Q: The target is a cold-shock protein: MASTKGTIKRLVTAKGFGFIAAEDGSEYFFHQSACTSTPFDELREGQAVTFDKGQGPKGPRGENVRPA

The starting binder is a nanobody: QVQLQESGGGLVQPGGSLRLSCAASGFTISDYAMNWVRQAPGEGREWVSSITKRGGTTYYADSVKGRFTIARDNVKNTLYLLMDSLKSDDTAVYYCARAEYNVLGPLELYDSWGQGTQVTVSS

Modelled complex:
């Protein structure tokens, strides 16, 4: 499955989630639990990332979020 | 004013089909990810389906995958949910919804909702 490229658009650090502006023009929600290889606290707004398009029970989300 | 208005619900037998419509005004639906959510009597809201703003990617809850199709007509500014192989468990009020931004995410992020359309699946 191909990974998706994006940029960290916003981090809501106190609540443990953020948004990625993906190359397809959409924004994806991701929870800190999606940061399996790099700690969420090390991510910065504007940082290039790679992620997988996924879904949870409540809707779509980014998964396996890591630096590009 | 952002407004969403659902229609097309009704009473249908198990195995039947319906097409729901969601007419949008006050914004252009092709600029936003769009979503369907349903709520059965006495239950919380359940995410059903989402479509990206360009329509290149669609998402479906496991309970409806293979049976429901989300689609959009950008000329009519209208979102659709095509429902096939309906089951009694699909009985609910169906809402279309949009998040504040073009955000694909959980239903807690949705800030604009229609009033809903009732779908009843009963023999």
């Amino acid at each position: 499955m191909a990974s998706t490229k994006g940029t960290i658009k916003r981090l809501v650090t106190a609540k443990g989630f953020g948004f990625i502006a993906a190359e397809d023009g959409s924004e994806y929600f991701f929870h800190q639990s999606a940061c399996t290889s790099t700690p969420f606290d090390e991510l910065r707004e504007g940082q290039a990332v790679t992620f997988d398009k996924g879904q949870g029970p409540k809707g779509p989300r980014g998964e396996n979020v890591r630096p590009a | 004013q952002v407004q969403l208005q659902e229609s097309g619900g009704g009473l249908v037998q198990p195995g039947g089909s319906l097409r729901l419509s969601c007419a949008a005004s006050g914004f252009t639906i092709s600029d936003y990810a769009m979503n369907w959510v349903r709520q059965a009597p006495g239950e919380g809201r359940e995410w059903v389906s989402s479509i990206t703003k360009r329509g290149g990617t669609t998402y479906y809850a496991d309970s409806v995958k293979g049976r429901f199709t989300i689609a959009r007509d950008n000329v009519k500014n209208t979102l659709y949910l095509l429902m096939d192989s309906l089951k009694s468990d699909d009985t609910a009020v169906y809402y279309c919804a949009r998040a504040e931004y073009n955000v694909l995410g959980p239903l807690e992020l949705y800030d604009s909702w229609g009033q809903g359309t009732q779908v009843t699946v009963s023999s």

How does it sit?

A: All structures and outcomes here are computed, with no affinity measurements behind them. Numbering is sequential along each chain, not by an antibody scheme.

The binder's CDR3 loop lies along a target strand, with N102 and L104 making backbone hydrogen bonds to target E27, and L104 another to F29. Binder V103, P106 and L109 cover target F19 and F29, while binder E108 forms a salt bridge with target K58. CDR2 and framework W47 meet the target around P60.

Q: Taking this as the template, what does T to F at position 52 do?

A: Predicted affinity decreases sharply. This CDR2 threonine grazes target S26 and Y28, whereas phenylalanine presses against S26 and E27. Binder S50 and K53 both lose contacts, suggesting that the ring displaces its neighbours.

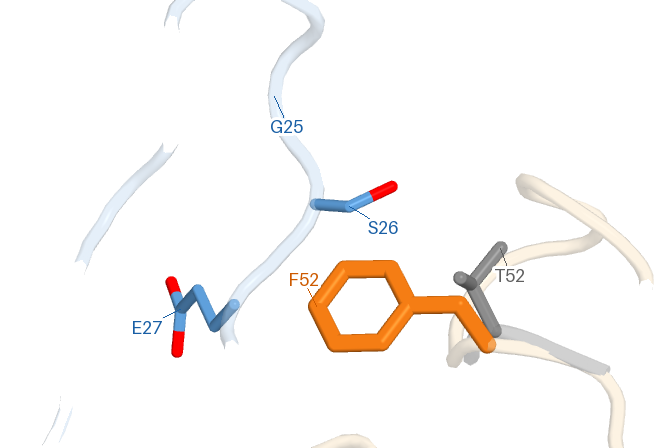
T to F at position 52 beside target G25, S26 and E27, with the old side chain gray, the new one orange and target residues blue. Only one of the repeated predictions is pictured each time, with dashes for its possible hydrogen bonds; the text counts only contacts that most of the models share.

Q: And Y to R at position 59?

A: Computed binding goes down. The CDR2 tyrosine hydrogen-bonds to target Y28 and rests on P60. Arginine bonds to target G54 and Q55 instead, which apparently does not compensate.

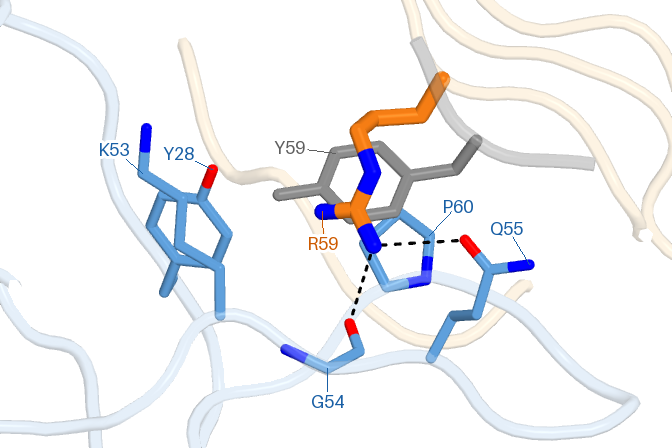
Y to R at position 59, with target Y28, G54, Q55 and P60.

Q: What about I to F at position 29 with T to N at position 52?

A: This design is a better predicted binder and becomes the template. Position 29, in CDR1, has no stable target contact either way. Asparagine 52 only brushes target S26, and binder Y59 loses its hydrogen bond to target Y28. The contacts do not explain the gain, and neither mutation can be credited alone.

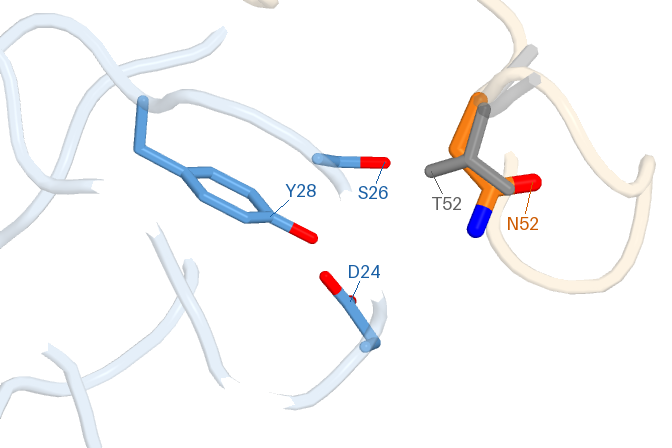
T to N at position 52, with target D24, S26 and Y28.

Q: How does L to R at position 104 fare?

A: Computed binding goes down steeply. Leucine nestles against target Y28 and P60, while the arginine design has no reliable pose. A charge probably suits this nonpolar patch poorly.

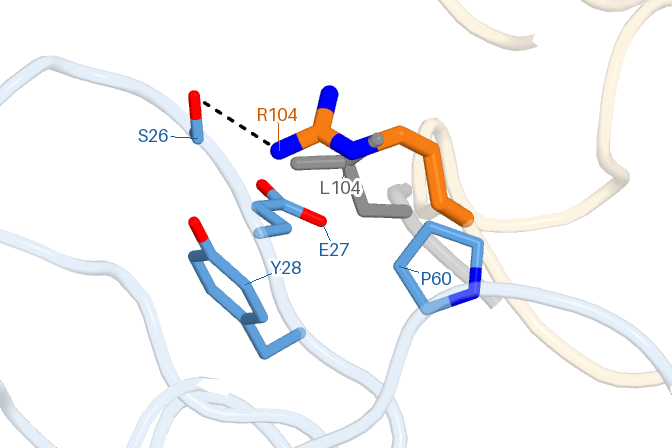
L to R at position 104, with target E27, Y28 and P60.

Q: And Y to G at position 101?

A: Predicted affinity increases, and the mutation joins the template. The CDR3 tyrosine lies against target R10 and F19, while glycine makes no lasting contact. Lost packing does not explain a gain, though glycine may let the loop settle more easily.

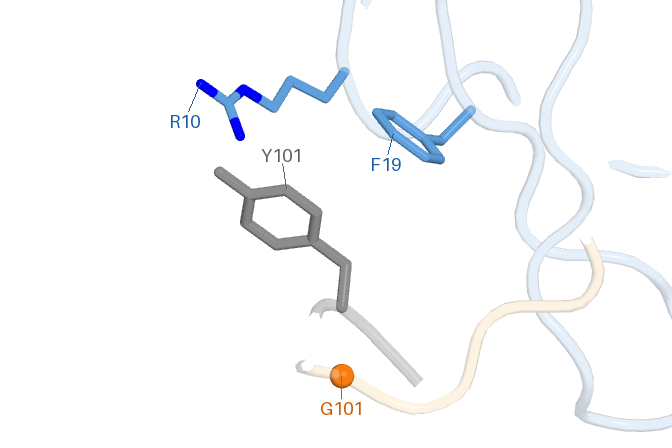
Y to G at position 101, with target R10 and F19.

Q: What of L to Y at position 104 with L to Q at position 107?

A: The design is a poorer predicted binder. Tyrosine keeps leucine's backbone bonds and packing and also reaches target S26, but position 107 loses its backbone bond to target K58. Either the added bulk or the lost bond could be responsible, despite a new salt bridge from binder E100 to target R10.

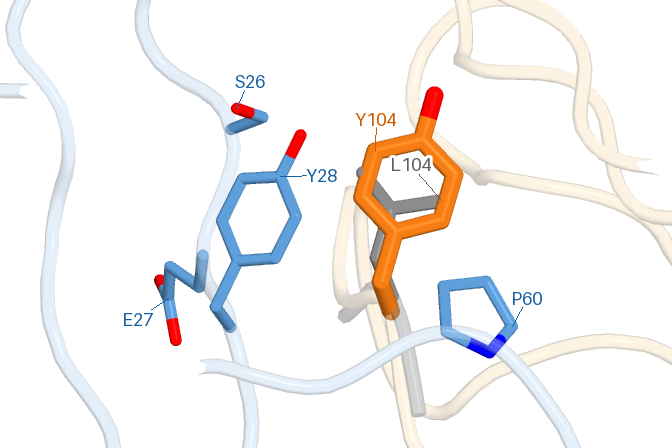
L to Y at position 104, with target S26, Y28 and P60.

Q: And N to Y at position 102 with G to M at position 105?

A: Predicted affinity decreases greatly. The asparagine hydrogen-bonds to the backbone of target G25 and E27, and the glycine skims target F29 and K58 through P60. With both enlarged, the binder cannot be placed with confidence, perhaps because one or both crowd the interface.

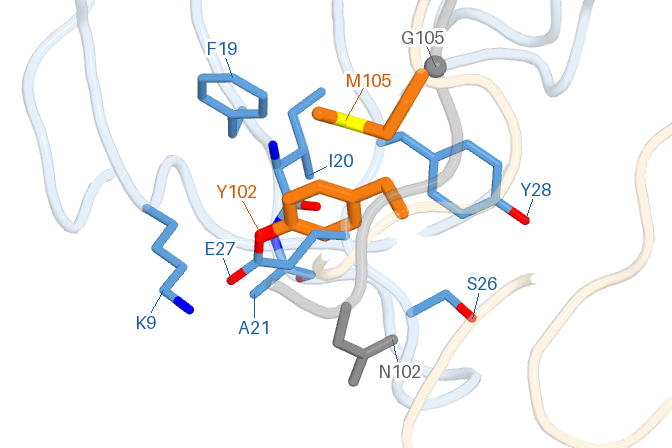
N to Y at position 102 and G to M at position 105, overlaid on the earlier pose near target F19, S26, E27 and Y28.

Q: What follows from K to Q at position 53 with Y to D at position 110?

A: A much poorer predicted binder. Position 53 trades its hydrogen bond and packing at target G25 for a bond to the D24 backbone. Position 110 loses light contact with target K58 and P60. The two effects cannot be separated.

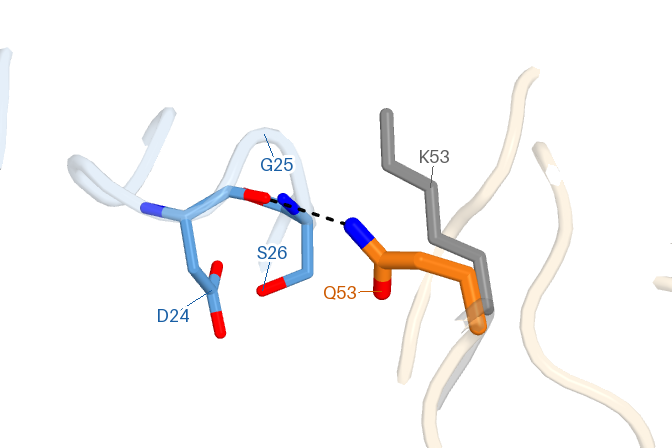
K to Q at position 53, with target D24, G25 and S26.

Q: How about E to D at position 108?

A: Computed binding is essentially unchanged, so the template keeps glutamate. The shorter aspartate loses packing against target K58 but retains the salt bridge, suggesting that charge matters more than length.

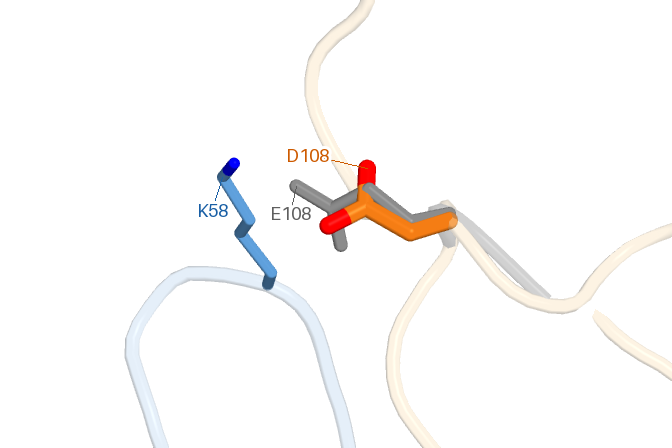
E to D at position 108, with target K58.

Q: And K to L at position 53 with P to T at position 106?

A: Predicted affinity decreases markedly. Leucine loses lysine's hydrogen bond to target G25, while threonine, like proline, sits against target F29 and K58. The cost may lie in that bond, in losing proline's rigidity, or both.

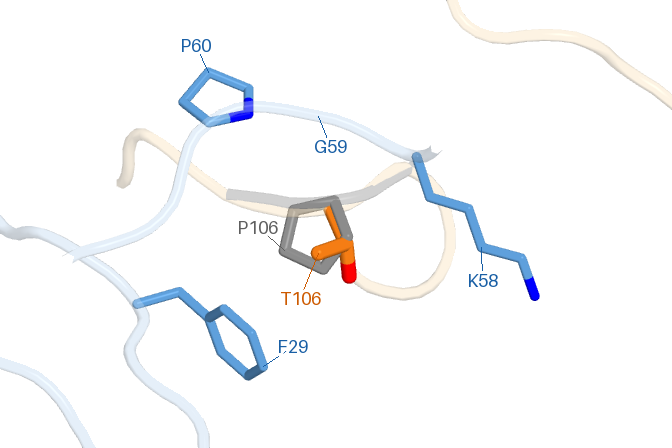
P to T at position 106, with target F29 and K58.

Q: What does P to Y at position 106 do?

A: Computed binding goes down a long way. Tyrosine keeps contact with target F29 and K58 and adds F19. Contacts shift elsewhere, with binder N102 losing its bond to target G25, so fitting the ring may disturb the wider interface.

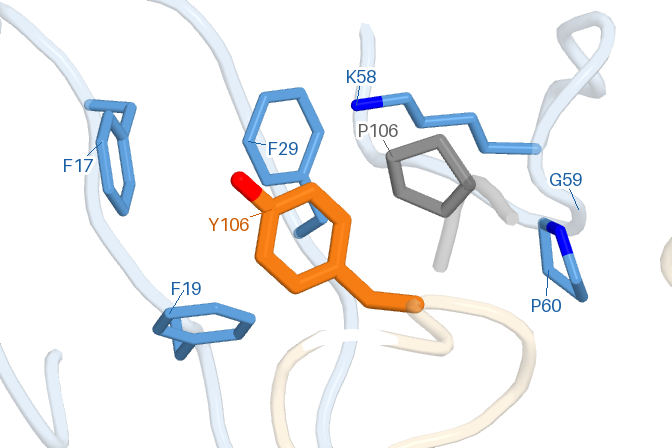
P to Y at position 106, with target F19, F29 and K58.

Q: And R to S at position 54?

A: Computed binding goes up, making this the template. The CDR2 arginine only grazes target D24, and serine has no persistent contact. Binder K53 stops packing against target G25, but binder N52 gains a hydrogen bond to target S26, so the benefit may be indirect.

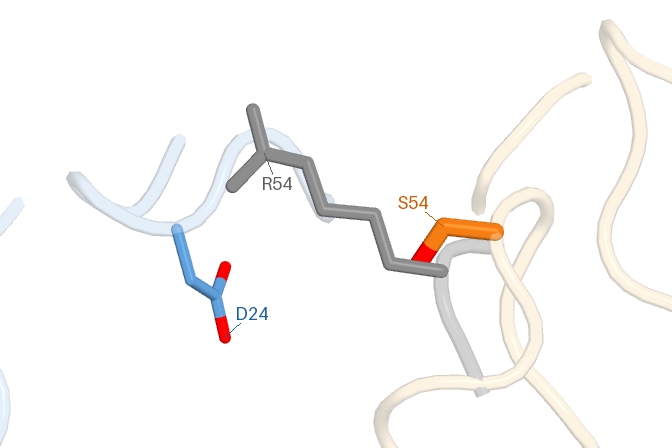
R to S at position 54, with target D24.

Q: What about P to G at position 106?

A: Predicted affinity decreases. Proline's packing against target F29 and K58 gives way to faint contact with F29 and P60, and binder L107 loses its backbone bond to target K58. A looser loop is a plausible cause.

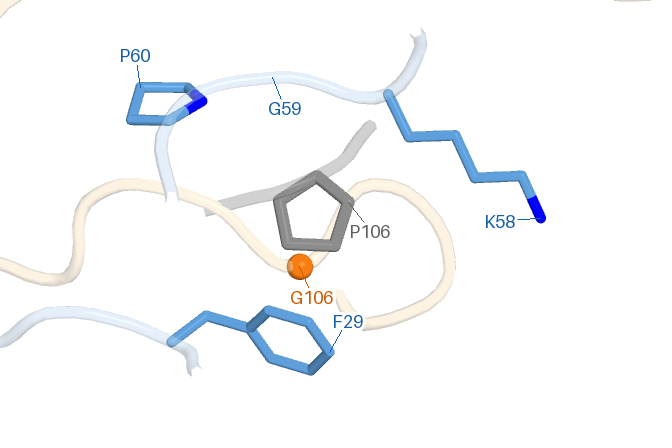
P to G at position 106, with target F29, K58 and P60.

Q: And L to P at position 104?

A: This is a far poorer predicted binder, with no dependable pose. Leucine pairs its backbone with target E27 and F29. Proline lacks the amide hydrogen and bends the chain, which probably breaks that pairing.

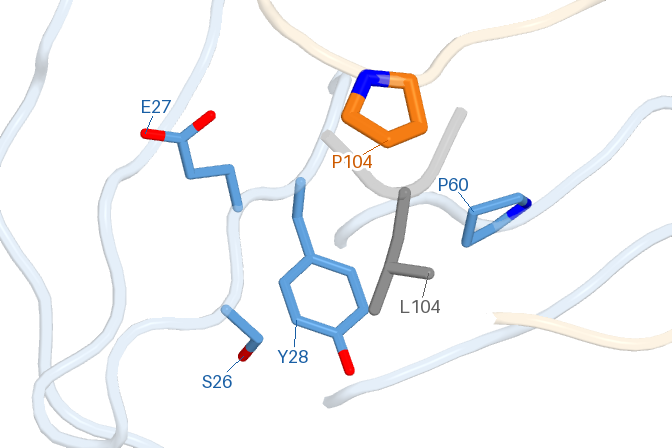
L to P at position 104, with target E27, Y28 and P60.

Q: How does N to R at position 102 fare?

A: Computed binding goes down. Asparagine bonds to target G25 and E27 and rests on S26, whereas arginine merely brushes E27. The long side chain seems not to fit this close approach.

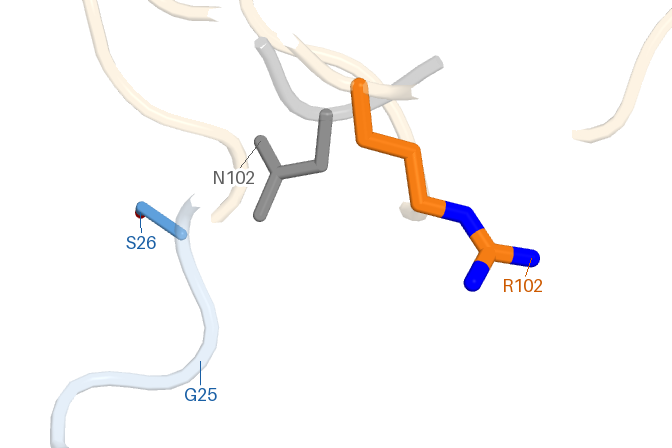
N to R at position 102, with target G25 and S26.

Q: What of L to P at position 104 with P to E at position 106?

A: Predicted affinity decreases steeply. The template's residues grip target E27 through F29, K58 and P60, while this design's placement is uncertain. Proline 104 alone does similar damage, so glutamate's share is unknown.

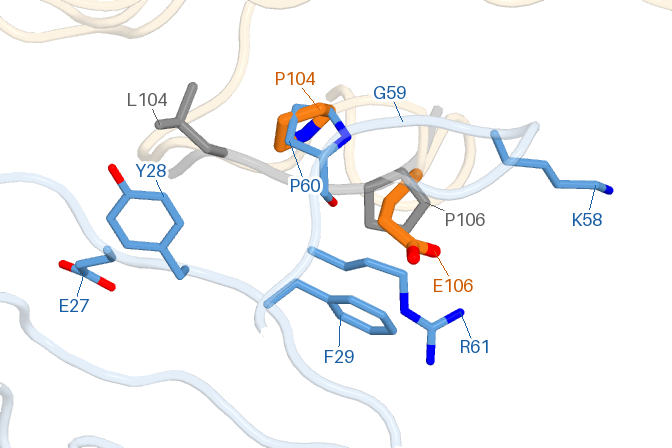
L to P at position 104 and P to E at position 106, overlaid on the earlier pose near target E27, Y28, F29 and K58.

Q: And P to R at position 106?

A: It gives a much poorer predicted binder. Arginine still touches target F29, but replaces proline's packing against target K58 with a nearby positive charge. Repulsion probably adds to the cost of losing proline's shape.

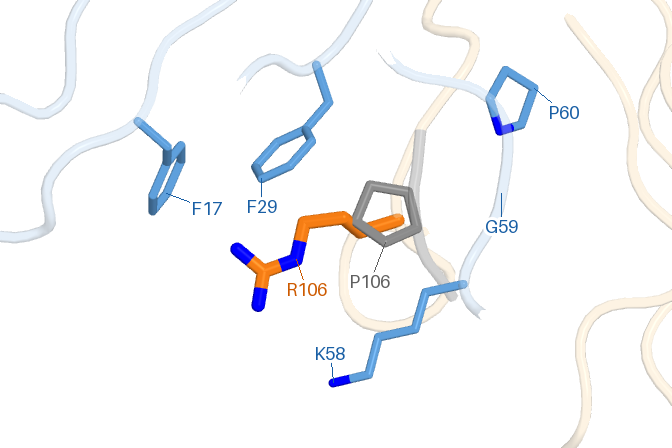
P to R at position 106, with target F29 and K58.

Q: Which design is best overall?

A: The one combining I to F at position 29, T to N at position 52, R to S at position 54 and Y to G at position 101. It is a far better predicted binder than the start: QVQLQESGGGLVQPGGSLRLSCAASGFTFSDYAMNWVRQAPGEGREWVSSINKSGGTTYYADSVKGRFTIARDNVKNTLYLLMDSLKSDDTAVYYCARAEGNVLGPLELYDSWGQGTQVTVSS

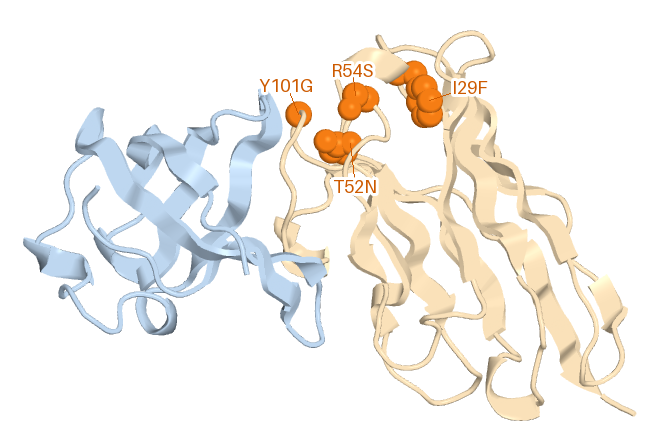
The final complex, with the target pale blue, the binder pale orange and side chains that differ from the start as orange spheres.

Q: What does this target want from a binder?

A: The predictions favor a CDR3 that pairs its backbone with target E27 and F29, using a compact asparagine at 102, leucine at 104 against target Y28 and P60, and proline at 106. Nonpolar binder V103 and L109 cover the target's phenylalanines, and either acidic residue at 108 can meet target K58. Outside CDR3, binder W47 and S50 rest on target P60, as does Y59, where tyrosine is preferred to arginine.

The favored mutations lie around this core, including small residues at 54 and 101. The predictions argue against phenylalanine at 52, arginine at 102, arginine or proline at 104, and replacing proline 106, even with a side chain that touches more of the target.